Q: One tyrosine on a strand of the target, Immunity protein 10, meets both chains of this antibody Fv.

The target: MKLEFIANDVNYFFEDGIHILGFADNANEPQEYVIFERSIEFDEQDRKLGQDTYFVEVCADGSAGYGGIRLVSFLAGTLKIEFEEDAKWCGELSFIQIDIQLIKDYGRIKDWLLAIFSKTDTLVEFESGKLL

The starting Fv: VH: EVQLQQSGAELVKPGASVKLSCTASGFSSSIYNIHWVKQRPEKGLEWIGRILRIINHKKYDPKFQDKATITADTSSNTAYLQLSSLTSEDTAVYYCAGRRMNKVDYWGQGTTLTVSS VL: DIQMTQSPASLSASVGETVTITCRASGNIGNNVAWYQQKQGKSPQLLVYNANILADGVPSRFSGSGSGTQYSLKINSLQPEDFGSYYCQHQSVQRWTFGGGTKLEIK

Predicted starting complex, target first:
Amino acid sequence: MKLEFIANDVNYFFEDGIHILGFADNANEPQEYVIFERSIEFDEQDRKLGQDTYFVEVCADGSAGYGGIRLVSFLAGTLKIEFEEDAKWCGELSFIQIDIQLIKDYGRIKDWLLAIFSKTDTLVEFESGKLL
Amino acid sequence: EVQLQQSGAELVKPGASVKLSCTASGFSSSIYNIHWVKQRPEKGLEWIGRILRIINHKKYDPKFQDKATITADTSSNTAYLQLSSLTSEDTAVYYCAGRRMNKVDYWGQGTTLTVSS
Amino acid sequence: DIQMTQSPASLSASVGETVTITCRASGNIGNNVAWYQQKQGKSPQLLVYNANILADGVPSRFSGSGSGTQYSLKINSLQPEDFGSYYCQHQSVQRWTFGGGTKLEIK
Repeated sequence: MKLEFIANDVNYFFEDGIHILGFADNANEPQEYVIFERSIEFDEQDRKLGQDTYFVEVCADGSAGYGGIRLVSFLAGTLKIEFEEDAKWCGELSFIQIDIQLIKDYGRIKDWLLAIFSKTDTLVEFESGKLL
Repeated sequence: EVQLQQSGAELVKPGASVKLSCTASGFSSSIYNIHWVKQRPEKGLEWIGRILRIINHKKYDPKFQDKATITADTSSNTAYLQLSSLTSEDTAVYYCAGRRMNKVDYWGQGTTLTVSS
Repeated sequence: DIQMTQSPASLSASVGETVTITCRASGNIGNNVAWYQQKQGKSPQLLVYNANILADGVPSRFSGSGSGTQYSLKINSLQPEDFGSYYCQHQSVQRWTFGGGTKLEIK
């Protein structure tokens, strides 16, 4: 199962030690979206619960959880997100594809994705084809 | 520490509208996922809806779909609950609550709304 | 949509007793259950989340349990400050659903 949409709204905040990045189909009445949250600090309970990583929410009801993304690919204005086969929170969702070519700030989106996924097991791929 | 500050008590007439506010306060505090909850006297908690501030996504309980409008002002770190066509059934305490990293951080102190004929 | 059915609606018990409040969900909710305490005139306060994890600062006499559609809050050795109302809640990401509440009166 897959989620595909054109993003006409992308927003990022870094507040109170948390990176928050959102992609939405439009700014006024979004229907399709993906949100990432990443704390810069984790306590011992976070580690015990497996919450010492990023959190993901998608527009499908009940589709949110920690970790579970194998690959994030941002190539030619297309963001692809591939889930681990054993990711439990995403149900039957296997990948997300977001067309962001209408968004003006490709370089900043790259930096924001790195802020979410750096120092995790998630592979990140950009125009050069290098995995990070 | 993150705190939610809600607007003061309101006394309004039936048929009017009211706009309640919920502001995240503190030097570095912020609220990303703001929920609104109604509690009538001697009644339980009723979820009204939420706004996901990062992308302005809103979701309402169906029984509040035509009663409530939730908005947010990103420049002032404030969420709003507007209630229209007020009746005595709208007399209640209204709470806002914030959610961060799938955890509820804080509840506001509540705003008492009285609709008096 | 998930509905939460909480029982009992009211409960009277003595200091030192153990009480259990139950909540049934209309479908499997994957341990996305919270429990709140509300003192008269105050905001709700989180006691338990993820069905069985105590929030910071909550006394160990409180415990949550359950799975699937059945969940419980247990209060061991009731104290006078435990008087108030208790609510279960399904915490899905996009929406919340509250149980009807339990008013706990200390006799």

How should I read the structures?

A: Structures and outcomes here are all computed, not measured. That tyrosine is Y33. Numbering is sequential along each chain; binder residues carry VH or VL, and all others are the target's.

Q: The first round is VH I54L with VL I53L. What do the isoleucines touch?

A: VH I54 lies against N11, Y12, F13, I20 and I35, its backbone hydrogen-bonded to N11; VL I53 rests on L49. Predicted affinity is far lower. The VL leucine still meets L49, but the VH leucine retains only N11 and F13. Branching farther from the backbone may suit this hydrophobic patch poorly.

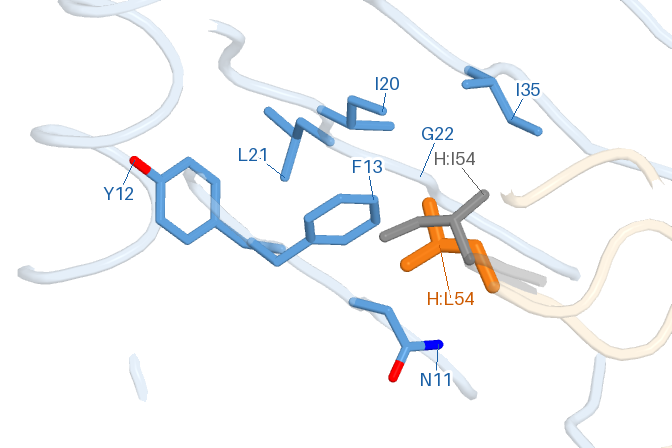
VH I54L near N11, F13, I20 and I35, with the old side chain gray, the new one orange and target residues blue. Only one of the repeated predictions is pictured each time, with dashes for its possible hydrogen bonds; a bond that most other predictions lack is treated as absent in the text.

Q: And VH L52V/I54V?

A: VH L52 contacts Y33 and I35, beside the patch under VH I54. The pair outperforms in silico and becomes the incumbent. VH V52 keeps only I35, while VH V54 gives up Y12, adds G22 and holds the rest. VH R53 gains F13. Smaller side chains may let the loop settle better against the strands, though neither swap is isolated.

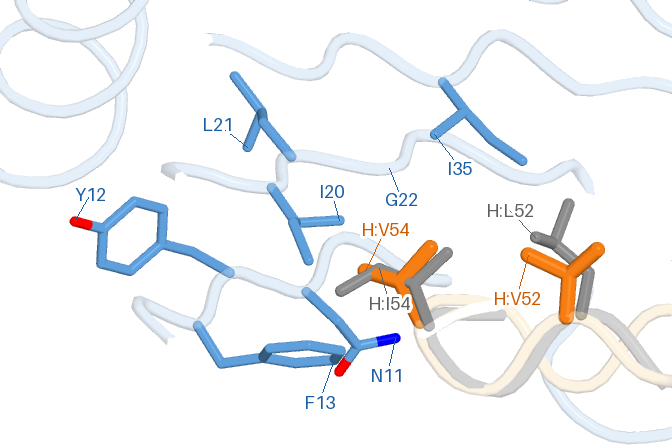
VH L52V/I54V among N11, F13, I20, G22 and I35.

Q: What about VH S29R/Y32R/N102D?

A: VH S29 grazes D16, VH Y32 covers I20, and VH N102 leans on F55. The predicted loss is large. VH R29 reaches E15, VH R32 forms salt bridges with E37 and E57, and VH D102 adds a hydrogen bond to Y66. However, VH R100 loses D16, VH V52 loses I35 and VH R53 loses F13, so the new pairings seem to cost established ones.

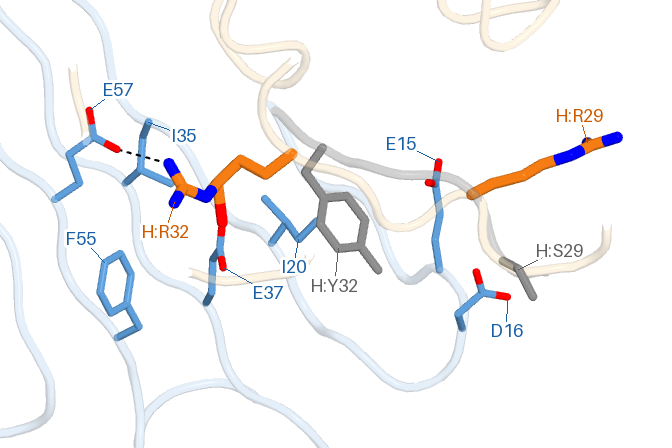
VH S29R/Y32R with E15, D16, I20, E37 and E57.

Q: How does VH S30W/V54H fare?

A: VH S30 hydrogen-bonds to E15, and VH V54 occupies the patch around I20. These swaps are predicted to weaken binding severely, and no reliable pose emerges. Either ring could crowd a space that a small residue fills.

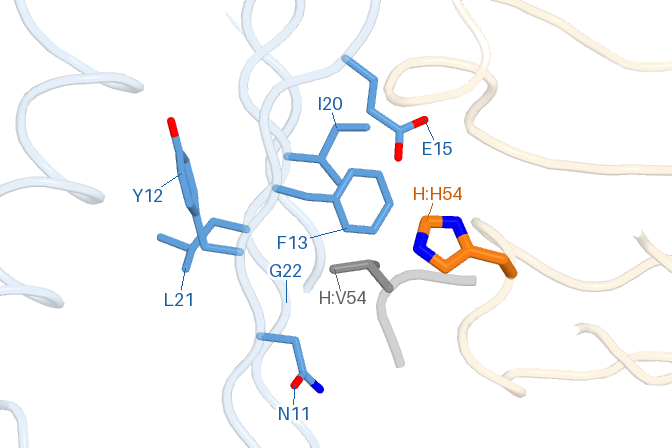
VH V54H laid onto the incumbent's pose, near F13, I20 and G22.

Q: Next is VH Y32I/R50N/K103R.

A: VH Y32 sits on I20, VH R50 bonds to Y33 and pairs with E57, and VH K103 pairs with D46. The variant underperforms badly in silico. VH I32 shifts to F13 and E15, and VH R103 keeps D46 and adds Y66, but VH N50 finds no stable partner. Packing on I35, G22 and A64 also slips. Losing the long, charged reach to E57 is one plausible cause.

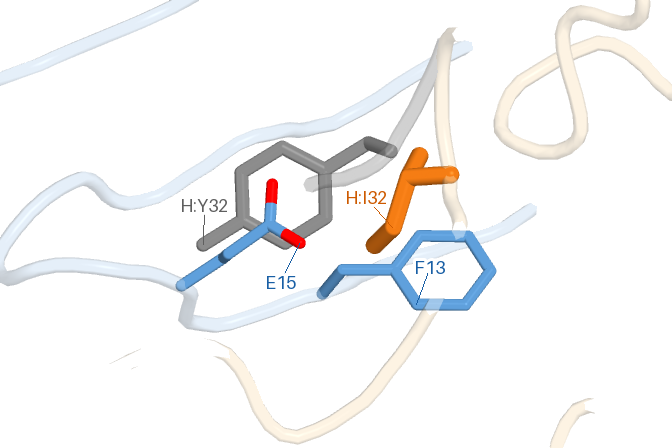
VH Y32I beside F13 and E15, with the old binder laid onto the new pose.

Q: What happens with VH I55R and VL Y49H?

A: VH I55 spans G22, A24, Y33 and I35, and VL Y49 hydrogen-bonds to Q45. The predicted effect is strongly negative, leaving no trustworthy pose. Arginine probably fits that nonpolar surface poorly, although the shorter histidine could also miss Q45.

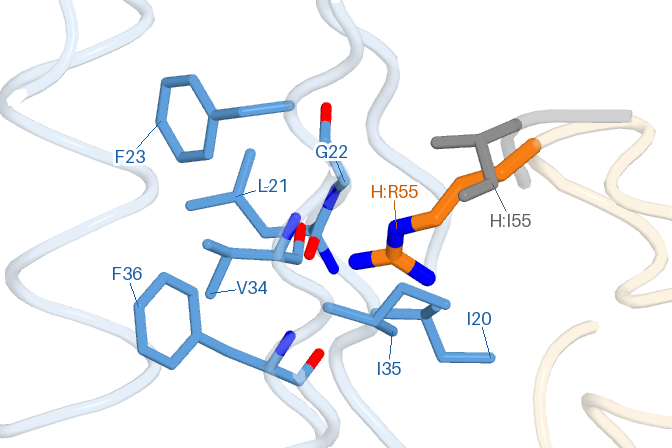
VH I55R laid onto the incumbent's pose, near G22 and I35.

Q: And VL V93I/Q94K?

A: VL V93 touches F55, E57 and A64; VL Q94 hydrogen-bonds to Y33 and rests against D61. Predicted affinity is lower. The isoleucine keeps the same partners, while the lysine trades both of glutamine's for the C59 backbone. VH M101 also leaves F55 and picks up S39. Despite the acids nearby, a neutral amide may serve better here than a positive charge.

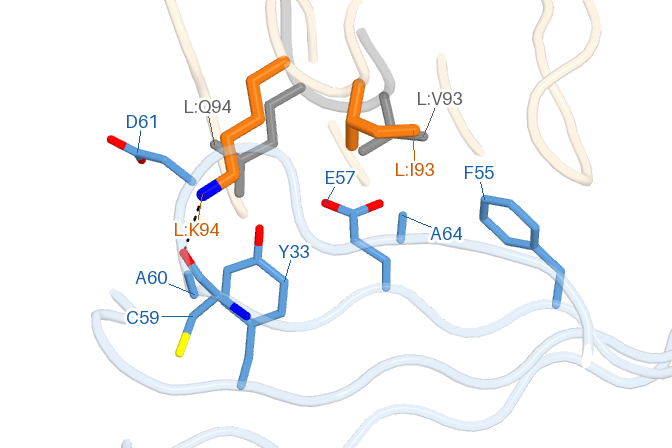
VL V93I/Q94K with Y33, F55, E57, C59 and D61.

Q: Suppose VL Q94K comes with VH R53Y instead.

A: Besides the glutamine's hold on Y33 and D61, this involves VH R53, which lies on F13 and forms a salt bridge with E15. The result is a large predicted loss. The tyrosine keeps F13 alone, the lysine meets E57 and the backbone of V58 and C59, and VH R50 loses its bond to Y33. The steeper drop than in the previous round suggests that the E15 bridge matters.

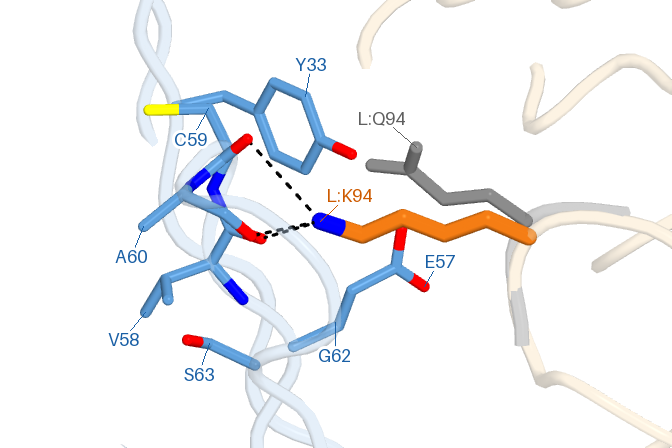
VL Q94K near Y33, E57, V58 and C59.

Q: What of VH N56T/N102L with VL Q94F?

A: VH N56 brushes A27, N28 and P30, VH N102 contacts F55, and VL Q94 bonds to Y33. Binding is predicted to weaken sharply, with no dependable pose. Phenylalanine cannot replace the glutamine's hydrogen bond, but any of these swaps could be responsible.

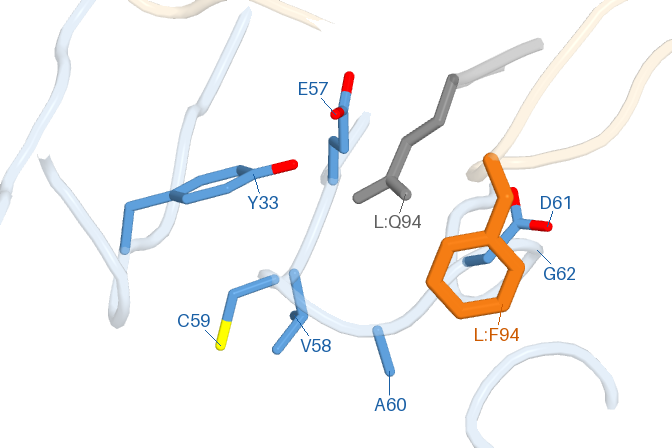
VL Q94F laid onto the incumbent's pose, near Y33, E57 and D61.

Q: Then VH I31V/I55T with VL Y49H?

A: VH I31 only skims E15, VH I55 covers the surface around A24 and I35, and VL Y49 bonds to Q45. This set falls far below the incumbent in silico, and its placement is uncertain. Threonine may bring an unwelcome hydroxyl to a nonpolar spot. However, VL Y49H accompanies both this swap and VH I55R, so it could explain both losses.

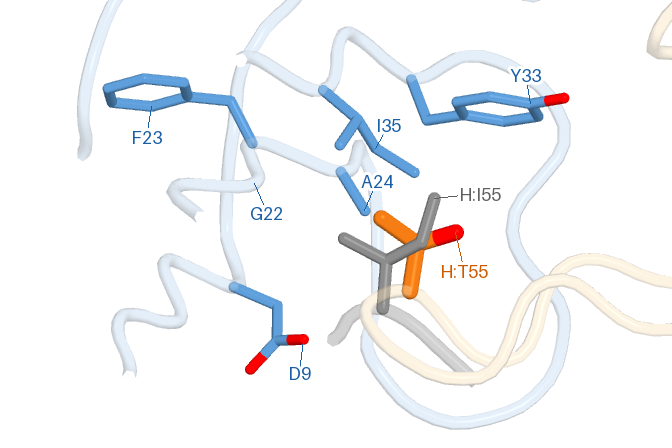
VH I55T near G22, A24, Y33 and I35.

Q: How about VH R50Y/R100S?

A: VH R50 engages Y33 and E57, while VH R100 pairs with D16 and lies along I18. Predicted affinity drops steeply, and no convincing pose forms. Removing both positive charges probably leaves those acids without partners.

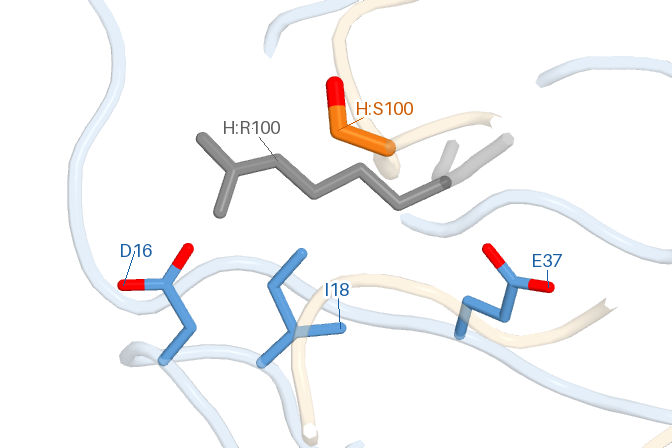
VH R100S laid onto the incumbent's pose, near D16, I18 and E37.

Q: And VH R100S with VL I53T/L54T?

A: The arginine holds D16 and I18, VL I53 contacts L49, and VL L54 just reaches Q45. The predicted effect is heavily negative. The serine only grazes I18 and E37, VL T53 leaves L49, and VL T54 has no lasting contact. Packing on F13 and F55 fades elsewhere. The shorter, polar replacements seem unable to supply the lost charge or hydrophobic cover.

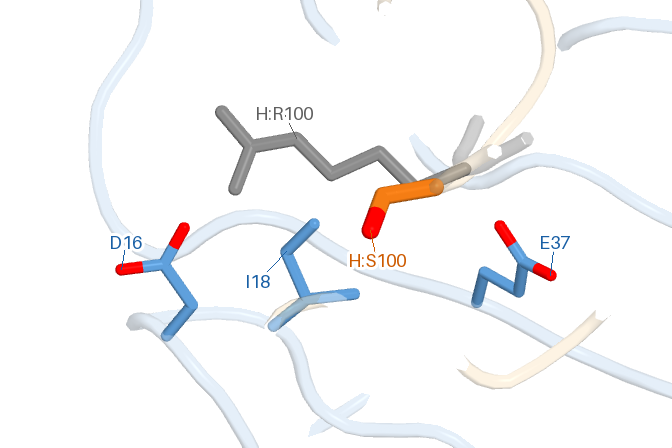
VH R100S with D16, I18 and E37.

Q: What does VH Y32N/I55V/H57F do?

A: VH Y32 contacts I20, VH I55 covers G22, A24, Y33 and I35, and VH H57 lies against P30 and Y33. The combination is predicted to strengthen binding and becomes the incumbent. Each new residue keeps those partners. VH S30 gains packing on E15, VH M101 trades F55 for S39, and VH R50 loses its bond to Y33. The contacts don't clearly explain the gain; phenylalanine may suit the proline and tyrosine rings better, and smaller residues may ease the fit.

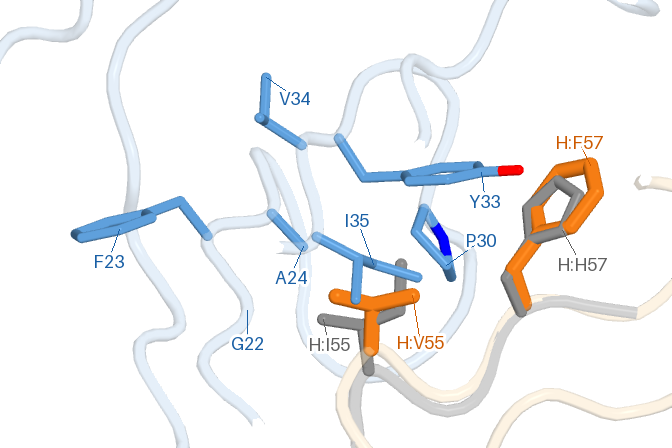
VH I55V/H57F against G22, A24, P30, Y33 and I35.

Q: And VH F57L/R99K/M101P?

A: VH F57 rests on P30 and Y33, and VH R99 has no consistent partner. VH M101 lies along I18, E37, R38 and S39, with backbone hydrogen bonds to E37 and Y66. The variant underperforms in silico. The leucine keeps both partners and the lysine still has none. Proline packs against E37, F55 and Y66 but loses I18, R38, S39 and the bond to E37, plausibly because it lacks a backbone NH and methionine's reach. VH V55 also leaves Y33, and VH N102 leaves F55.

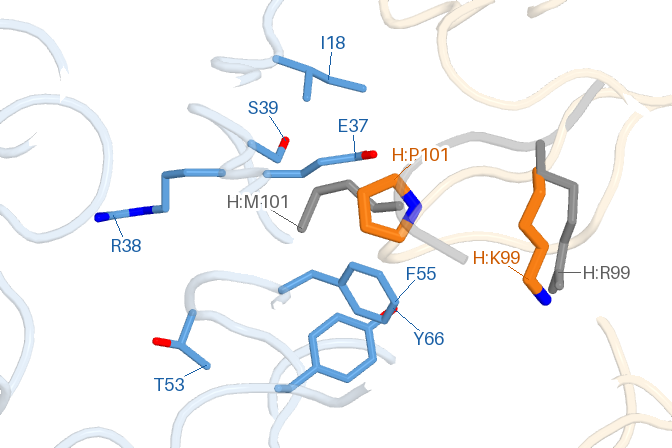
VH R99K/M101P with I18, E37, S39, F55 and Y66.

Q: Which design comes out best overall?

A: The one carrying VH Y32N/L52V/I54V/I55V/H57F, with VL unchanged. Its predicted affinity is far higher than the starting design's, and its interface is modelled with confidence.

Its sequence: VH: EVQLQQSGAELVKPGASVKLSCTASGFSSSINNIHWVKQRPEKGLEWIGRIVRVVNFKKYDPKFQDKATITADTSSNTAYLQLSSLTSEDTAVYYCAGRRMNKVDYWGQGTTLTVSS VL: DIQMTQSPASLSASVGETVTITCRASGNIGNNVAWYQQKQGKSPQLLVYNANILADGVPSRFSGSGSGTQYSLKINSLQPEDFGSYYCQHQSVQRWTFGGGTKLEIK

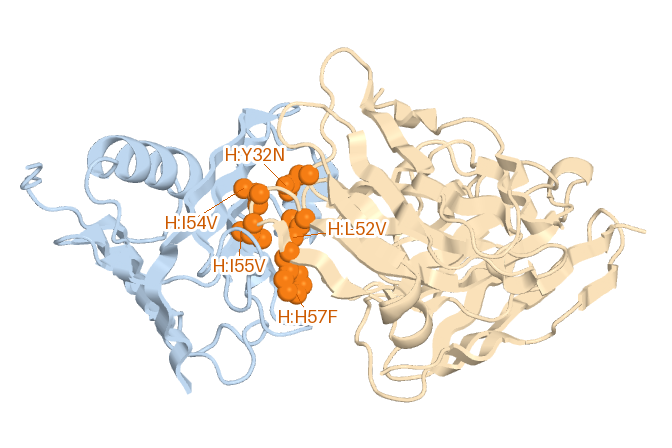
The whole final complex, with the target pale blue, the binder pale orange and side chains that differ from the start as orange spheres.

Q: What does this target want from a binder?

A: The predictions favor compact, branched hydrophobic residues on its strands: valines at VH 52, 54 and 55, covering F13, I20, G22, A24 and I35. They also favor phenylalanine at VH 57 against P30 and Y33, and accept asparagine at VH 32. Around that center, they favor keeping positive charges on the acids: VH R50 with E57, VH R53 with E15, VH R100 with D16 and VH K103 with D46. VH M101 supplies packing and backbone bonds, VL Q94 bonds to Y33, and VL I53 covers L49.

The predictions disfavor leucine or histidine at VH 54, proline at VH 101, lysine or phenylalanine at VL 94, and removing those arginines. Polar residues at VH 55 and histidine at VL 49 are suspect, as are new salt bridges that displace existing contacts. Every round combines swaps, so each preference for a single position remains an inference.